# Nanobody replacements against a gp18 domain-containing protein

The target is the cyanophage baseplate Pam3 plug gp18 domain-containing protein.

Target sequence: MKNEYIPIDKELCPYEFSIQIGVELFRIEVLYNDVGDFFSVSLYREEEALVLGEKLVYGVPLFADMYTQAFPAPTIVPLDESGEENTVTYDNLGDSVFLVVDNQ

Starting nanobody, numbered sequentially along the chain: QVQLVETGGGLVQAGGSLRLSCAASGNISSIKIMGWFRQAPGKQRELVAAILNSGIKIYADSVKGRFTISRDNTKGSVYLQMNSLKPEDTAVYYCAALSTLTTSRGWSYWGRGTQVTVSS

Structure prediction before any mutation:
């Protein structure tokens, strides 16, 4: 179940990209807070905001508080597959910590 | 190790279409993600589209609705269909792969690139 990731370009923040899961197309906005050294993401479908400003927290599934019928089944979790990291920072995102996709 | 070869670049008028192909060879079972990057002169390289083994697809905002990434499961080939091309799409397009075979983090394998030029 590991080694599949949502690619993030931290140097582009703030930026947006589209993610297609099955037939559903979503937009993700990625922001970086350089005072607190954390990332946040917002999830949209068309013009509708489904999740706003959810912080990337190590080991915490994205969009978990959302009712699942609005977001497809794959779970996205910030993880380091080596197990050496326990936080998400600018320095480690895309280097050792990745947005891992749990393919159920 | 994995080798990636791009084809399909060229010169096209604005509003036109091109289809890029990326053939992967070698230890392709190790590939988890394949994708397309582009780099215009004087700009940094950017991810254009990616496809995960799960079938999840990622698109840069600048190309959504115009570009489509797809995969031929039988050949291990990845394609980028580029419609409604604009002069700002002019760049060298690179195929890239993320693989479990290396200890390096991030995109492990890169093609040599193919030029796409969109004239107005």
């Amino acid at each position: 179940m590991k080694n599949e990731y949502i690619p993030i370009d931290k140097e582009l923040c703030p930026y947006e990209f589209s993610i297609q899961i099955g037939v559903e197309l979503f937009r993700i906005e990625v922001l970086y807070n350089d005072v607190g050294d954390f990332f946040s993401v917002s999830l949209y479908r068309e013009e509708e905001a489904l999740v706003l400003g959810e912080k990337l927290v190590y080991g915490v599934p994205l969009f978990a508080d959302m009712y699942t019928q609005a977001f497809p089944a794959p779970t996205i979790v910030p993880l380091d597959e080596s197990g050496e990291e326990n936080t998400v920072t600018y320095d480690n995102l895309g280097d050792s910590v990745f947005l891992v996709v749990d393919n159920q | 190790q994995v080798q990636l070869v791009e084809t399909g670049g060229g010169l096209v008028q604005a509003g036109g279409s091109l289809r890029l192909s990326c053939a992967a060879s070698g230890n392709i079972s190790s590939i988890k993600i394949m994708g397309w990057f582009r780099q215009a002169p004087g700009k940094q390289r950017e991810l254009v589209a990616a496809i995960l083994n799960s079938g999840i697809k990622i698109y840069a905002d600048s190309v959504k609705g115009r570009f489509t990434i797809s995969r031929d499961n039988t050949k291990g080939s990845v394609y980028l269909q580029m419609n409604s091309l604009k002069p700002e799409d002019t760049a060298v397009y690179y195929c890239a792969a993320l693989s479990t075979l290396t200890t390096s983090r991030g995109w492990s394998y890169w093609g040599r690139g193919t030029q796409v030029t969109v004239s107005s």

All structures and binding outcomes here come from computation, not measurement.

1. What happens if the binder's CDR2 takes two replacements, leucine 52 to serine and isoleucine 56 to methionine? Prediction: the calculation strongly disfavors this design against the starting baseline. Leu52 originally rests against target Glu4, and Ile56 against target Ile19, Ile21 and Pro74. The new design has no reliable binding pose. Lost nonpolar packing is a plausible cause, but neither replacement can be singled out.

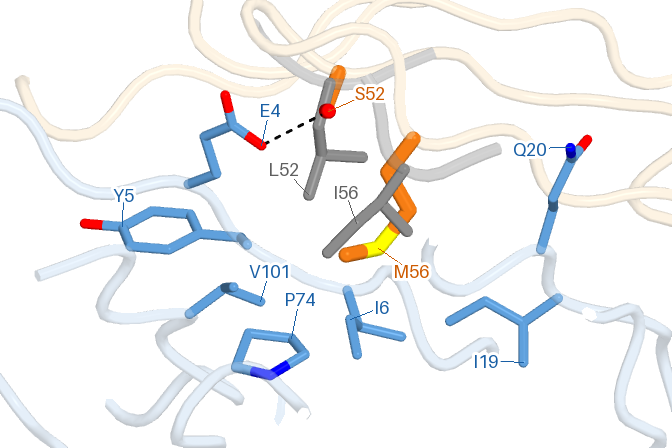
Leucine 52 to serine and isoleucine 56 to methionine near target Glu4, Ile19 and Pro74, with old side chains gray, new ones orange and target residues blue. Throughout, dashed lines are the polar contacts of just the one model drawn; only those that persist from model to model count as bonds in the text.

2. What about leucine 52 to asparagine alone? Prediction: affinity is expected to fall sharply. The binder, which had Leu52 against target Glu4, can no longer be placed with confidence. Asparagine is close to leucine in size but polar, which suggests that this position needs a hydrocarbon surface.

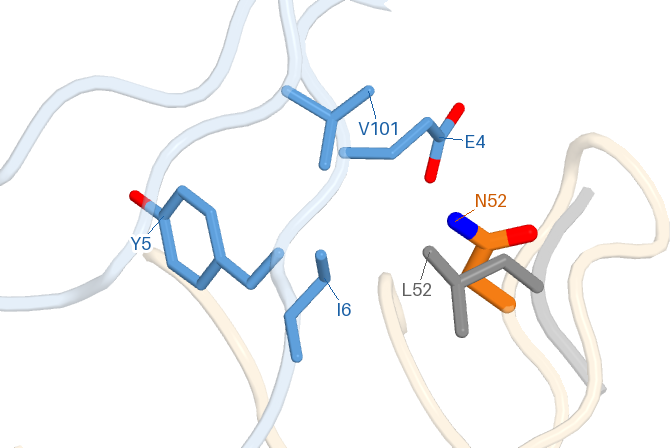
Leucine 52 to asparagine, with target Glu4, Tyr5, Ile6 and Val101.

3. How does isoleucine 56 to glutamate fare alongside glycine 106 to serine in CDR3? Prediction: the design is far inferior by the score. No dependable pose emerges. Glutamate may be costly to bury against target Ile19, Ile21 and Pro74. Binder Gly106 only grazes target Phe98 in the baseline, though its replacement could also contribute.

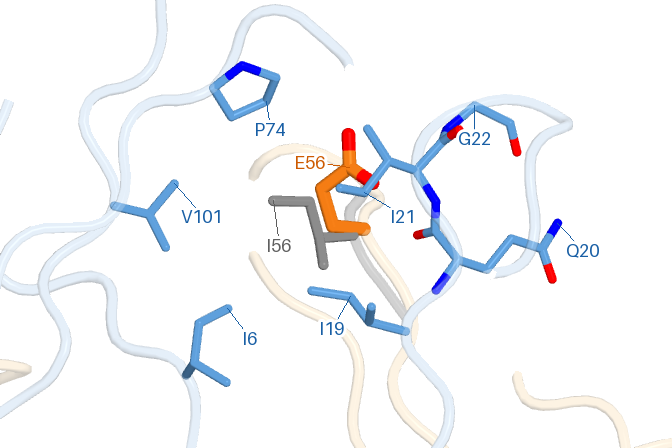
Isoleucine 56 to glutamate, laid onto the earlier design's pose, with target Ile19, Ile21 and Pro74.

4. What does lysine 32 to leucine do in CDR1? Prediction: the calculation favors it, and this becomes the baseline. Lys32 merely brushes target Lys2, Asn3 and Glu4, whereas Leu32 settles against target Met1. That nonpolar pairing may explain the gain, even though binder Trp107 loses its contact with target Pro7.

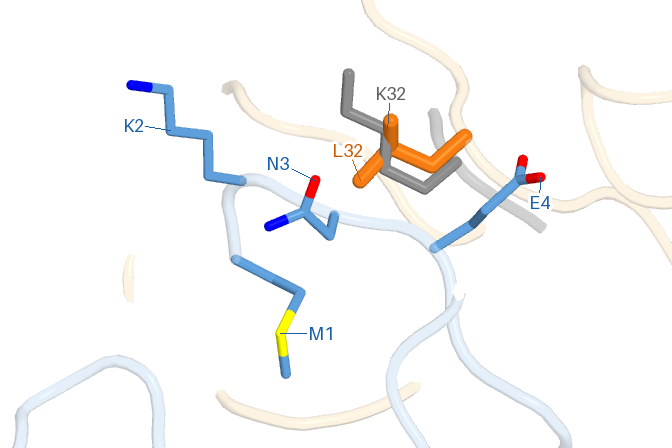
Lysine 32 to leucine, with target Met1, Lys2, Asn3 and Glu4.

5. What follows from leucine 52 to proline with lysine 57 to tyrosine? Prediction: modelled binding is greatly reduced. In the baseline, Leu52 meets target Glu4, while Lys57 lies against target Gln20 and their backbones hydrogen-bond. The new pose is uncertain. Proline might distort CDR2, but its effect cannot be separated from tyrosine's.

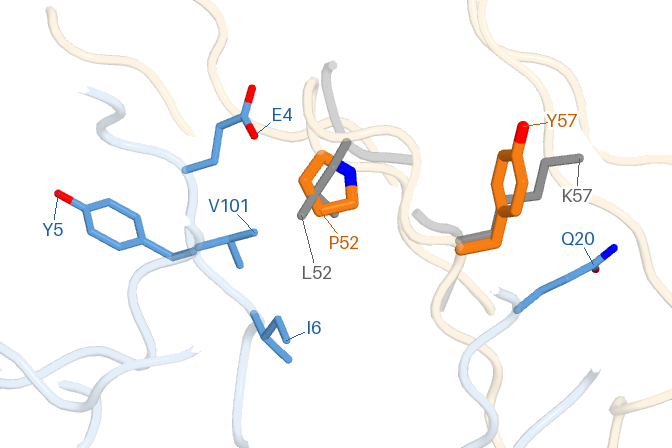
Leucine 52 to proline and lysine 57 to tyrosine, with target Glu4, Tyr5 and Gln20.

6. How does threonine 102 to phenylalanine in CDR3 compare? Prediction: it is heavily disfavored. Thr102 only skims target Met1, while Phe102 lies against target Glu81, Phe98 and Val100. Meanwhile, binder Leu32 and Ile33 lose their packing against target Met1, Glu4 and Tyr5. The ring seems to gain its contacts at CDR1's expense.

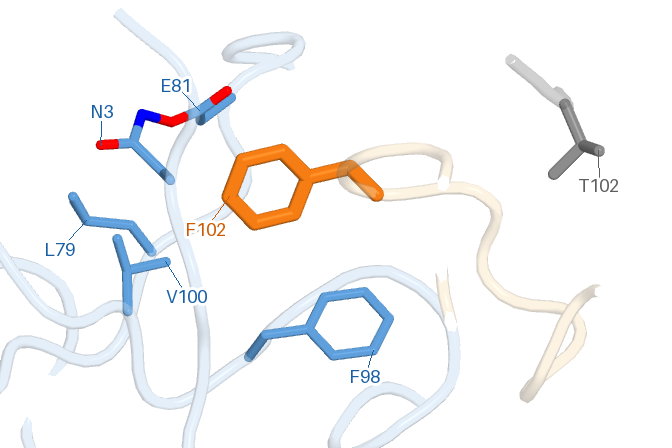
Threonine 102 to phenylalanine, with the old binder laid onto the new pose, near target Glu81, Phe98 and Val100.

7. What of isoleucine 56 to valine with tyrosine 59 to leucine, both in CDR2? Prediction: the pair is expected to reduce affinity greatly. Val56 still meets target Ile19, Ile21 and Pro74, and Leu59 keeps the backbone hydrogen bond with target Ser18. Binder Ile33 loses contact with target Glu4, but that hardly explains so large a drop.

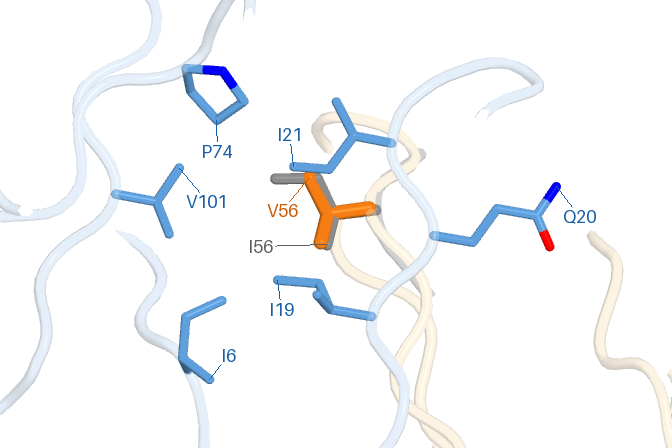
Isoleucine 56 to valine, with target Ile19, Ile21 and Pro74.

8. Where do serine 54 to isoleucine in CDR2 and glycine 106 to glutamate lead? Prediction: to a design far inferior by the score. Ser54 hydrogen-bonds to target Glu4 through both backbone and side chain. Ile54 gives up these bonds for packing against target Pro74 and Asn103, and binder Leu32 leaves target Met1. Position 106 stays in marginal contact with target Tyr5. The lost bonds are a likely cause, though neither replacement is tested alone.

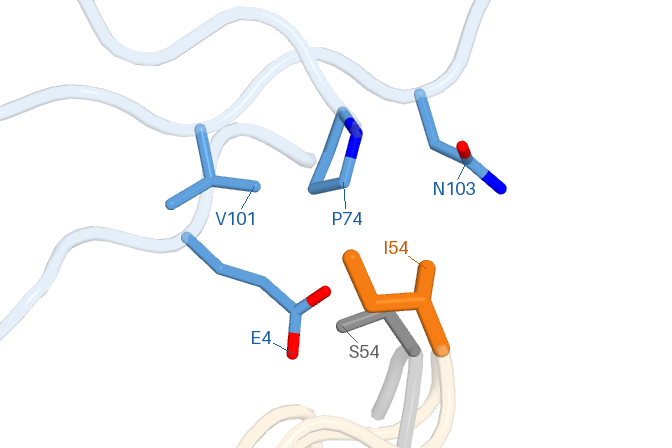
Serine 54 to isoleucine, with target Glu4, Pro74, Val101 and Asn103.

9. What is the effect of leucine 32 to tyrosine? Prediction: computed binding is reduced, so Leu32 stays. Tyr32 lies against target Glu4 and Tyr5 instead of Met1, and binder Ile33 loses those same partners, as if displaced by the ring. Binder Trp107 regains target Pro7, but binder Arg105 loses target Phe98.

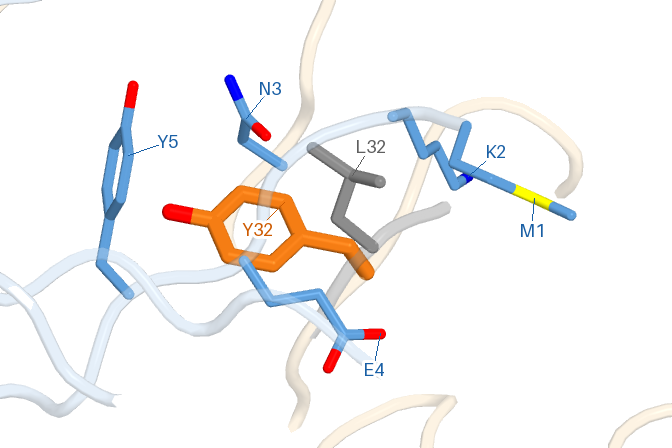
Leucine 32 to tyrosine, with target Met1, Glu4 and Tyr5.

10. How do isoleucine 33 to tryptophan in CDR1 and serine 54 to tyrosine fare together? Prediction: the calculation strongly disfavors them. The baseline has Ile33 against target Glu4 and Tyr5, and Ser54 bonded to that glutamate. With two bulky rings, no convincing pose is found, perhaps because one or both crowd this segment of the target.

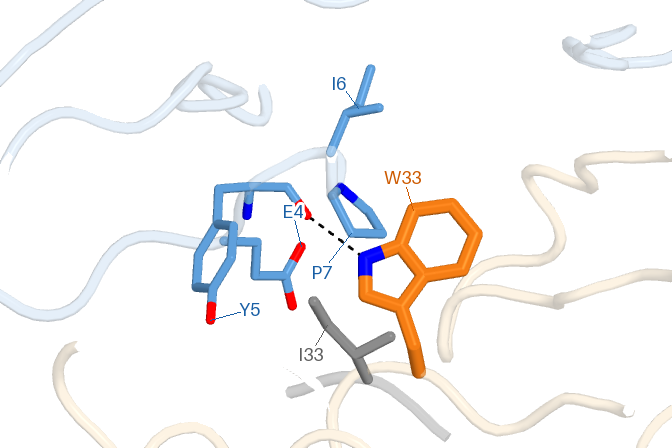
Isoleucine 33 to tryptophan, with target Glu4, Tyr5, Ile6 and Pro7.

11. What comes of lysine 57 to leucine with arginine 105 to glycine in CDR3? Prediction: the pair is expected to enhance affinity, and both enter the baseline. Leu57 preserves the packing and backbone bond with target Gln20. Arg105 had bonded to the backbone of target Asp95 and rested on Asp95, Ser96 and Phe98; Gly105 instead bonds through its backbone to target Tyr5. Binder Thr102 gains a backbone bond with target Met1, and binder Trp107 returns to target Pro7. Glycine may let CDR3 resettle, but the credit belongs to the pair.

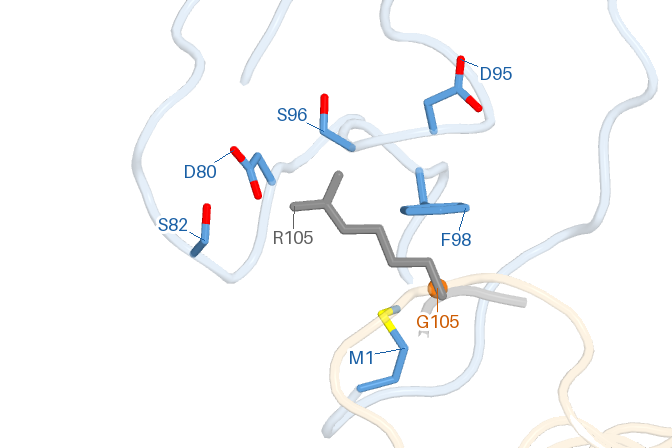
Arginine 105 to glycine, with target Met1, Asp95, Ser96 and Phe98.

12. What does glycine 106 to alanine do? Prediction: modelled binding is essentially unchanged, and the baseline keeps glycine. Gly106 grazes target Tyr5, while Ala106 has no lasting target contact, so its methyl group appears to add little. Binder Ile56 loses contact with target Ile21 at no evident cost.

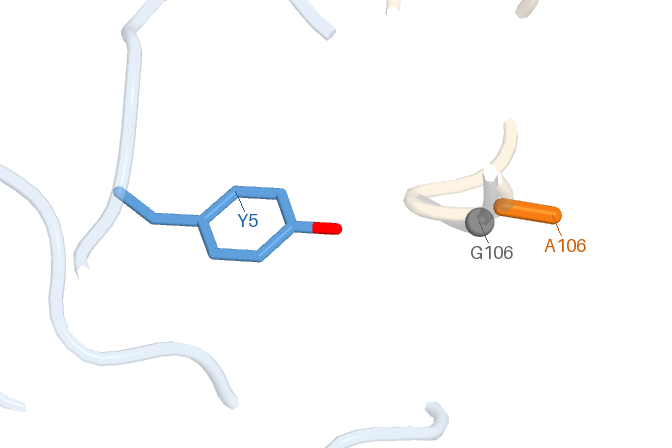
Glycine 106 to alanine, with target Tyr5.

13. And isoleucine 56 to phenylalanine? Prediction: this design is far inferior by the score. Ile56 sits against target Ile19 and Ile21, whereas Phe56 meets target Ile21 and Pro74. Both side chains are hydrophobic, so this patch probably selects for shape as well.

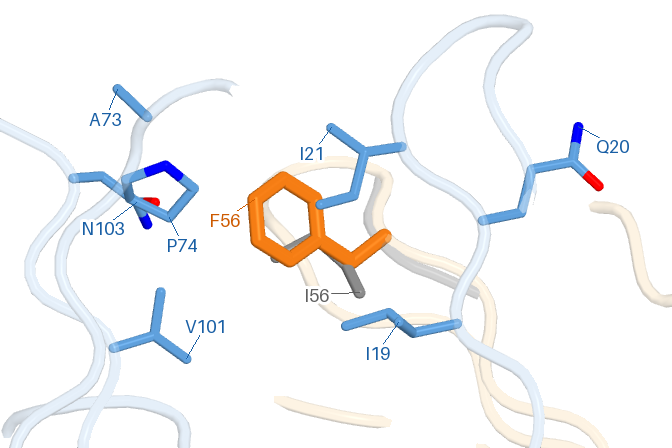
Isoleucine 56 to phenylalanine, with target Ile19, Ile21 and Pro74.

14. How does serine 99 to threonine in CDR3 compare? Prediction: the calculation has no clear preference, and serine stays. Neither residue holds a consistent contact with the target, which probably leaves the extra methyl group little to influence.

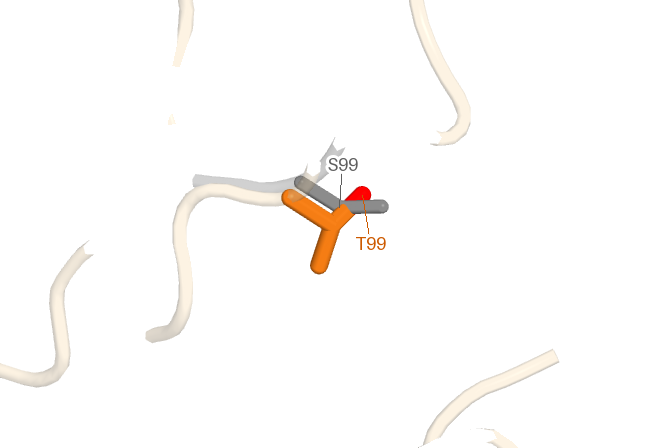
Serine 99 to threonine, with no target residue close enough to draw.

15. What about serine 104 to aspartate with glycine 106 to methionine, both in CDR3? Prediction: expected affinity is about the same, and neither is kept. Position 104 trades a faint contact with target Met1 for faint ones with Asp95 and Phe98. Met106 lacks glycine's light touch on target Tyr5, while binder Ile56 gains target Val101. Both replacements appear peripheral.

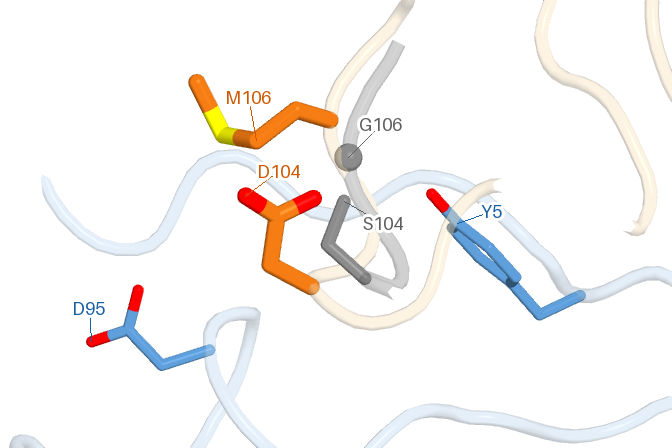
Serine 104 to aspartate and glycine 106 to methionine, with target Tyr5 and Asp95.

16. What happens with leucine 98 to glutamate in CDR3? Prediction: the design is superior by the score and becomes the baseline. Glu98 lies against target Met1 and Tyr5, just as Leu98 does. Glutamate's methylene groups can supply such packing, but the unchanged contacts do not explain the gain.

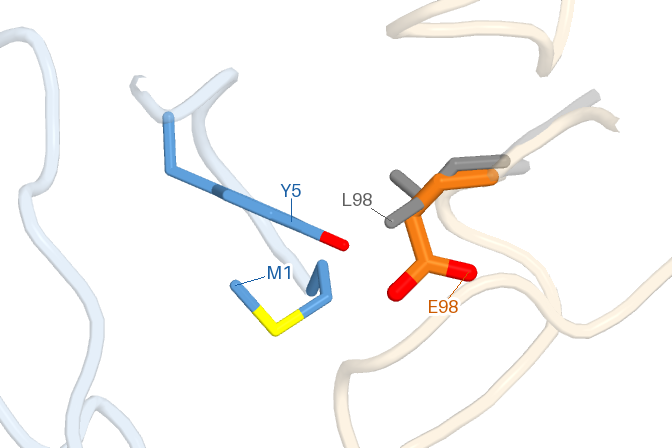
Leucine 98 to glutamate, with target Met1 and Tyr5.

17. How does CDR2 respond to glycine 55 to threonine? Prediction: computed binding is reduced. Either residue only brushes target Gln20. Binder Ile56 gains target Val101, and binder Gly105 gains a backbone bond with target Asp95, so the contacts do not account for the loss. Perhaps the loop needs a backbone shape that glycine adopts more easily.

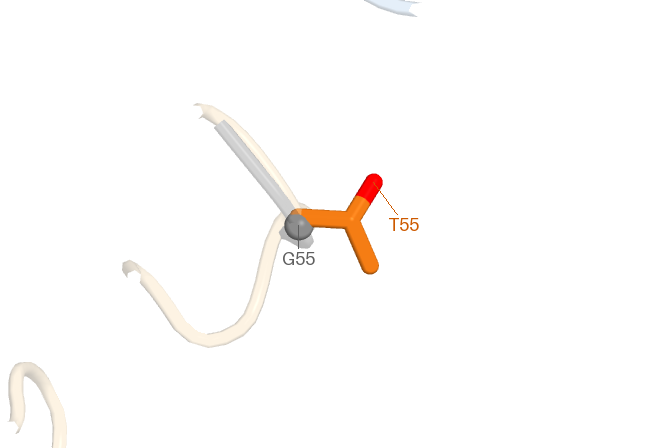
Glycine 55 to threonine, with no target residue close enough to draw.

18. What follows from isoleucine 33 to valine? Prediction: it is expected to reduce affinity. Ile33 rests on target Tyr5, whereas Val33 scarcely reaches target Glu4 and Tyr5. Being one carbon shorter apparently loosens the fit.

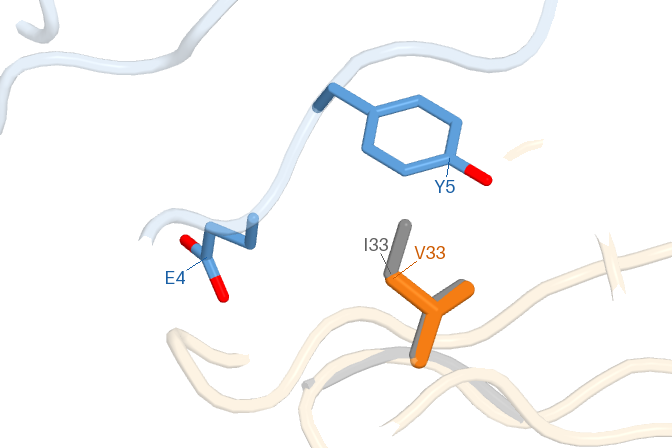
Isoleucine 33 to valine, with target Glu4 and Tyr5.

19. What is the effect of leucine 52 to valine? Prediction: the calculation strongly disfavors it. Val52 retains the contact with target Glu4, but binder Ile56 gains target Ile6, and binder Ile58 exchanges target Ile19 for Pro7. The shorter, beta-branched side chain may shift how CDR2 sits, suggesting that hydrophobicity alone is insufficient here.

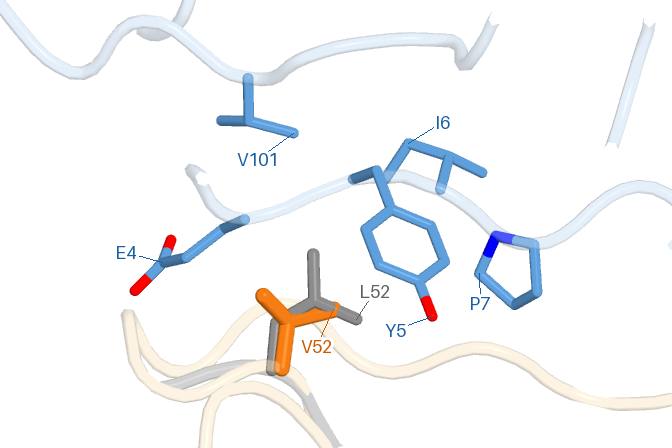
Leucine 52 to valine, with target Glu4, Ile6 and Pro7.

The best overall is design 16, which carries lysine 32 to leucine, lysine 57 to leucine, leucine 98 to glutamate and arginine 105 to glycine. Its predicted binding is greatly improved over the start, and its interface is modelled with confidence.

Final sequence: QVQLVETGGGLVQAGGSLRLSCAASGNISSILIMGWFRQAPGKQRELVAAILNSGILIYADSVKGRFTISRDNTKGSVYLQMNSLKPEDTAVYYCAAESTLTTSGGWSYWGRGTQVTVSS

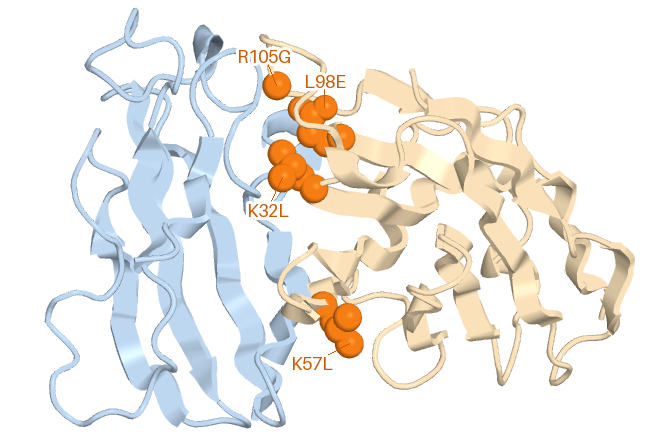
The whole final complex, with the target pale blue, the binder pale orange and side chains that differ from the start as orange spheres.

What, then, does this target want from a binder? In CDR2, the predictions favor closely fitted aliphatic side chains: Leu52 against target Glu4, and Ile56 against target Ile19 and Pro74. They also favor keeping Gly55 and the small, polar Ser54, which joins the backbone of binder Asn53 in bonding to target Glu4. Binder Leu57 and Tyr59 pair backbones with target Gln20 and Ser18, while binder Ile58, never replaced, covers target Phe17 and Ile19.

Along the target's N-terminal segment, the predictions favor aliphatic Leu32 and Ile33 in CDR1, against target Met1 and Tyr5 respectively, with binder Glu98 touching both. Binder Gly105 is favored together with Leu57. In the final model, the backbones of binder Thr102 and Gly106 bond to target Met1 and Tyr5, and binder Leu47 and Trp107 rest on target Pro7.

The predictions argue against polar or shorter residues at binder position 52, valine at 33, threonine at 55, and the aromatic rings tried at 32, 56 and 102. On this target, they favor preserving the fit of CDR1 and CDR2 over adding bulk to reach new contacts.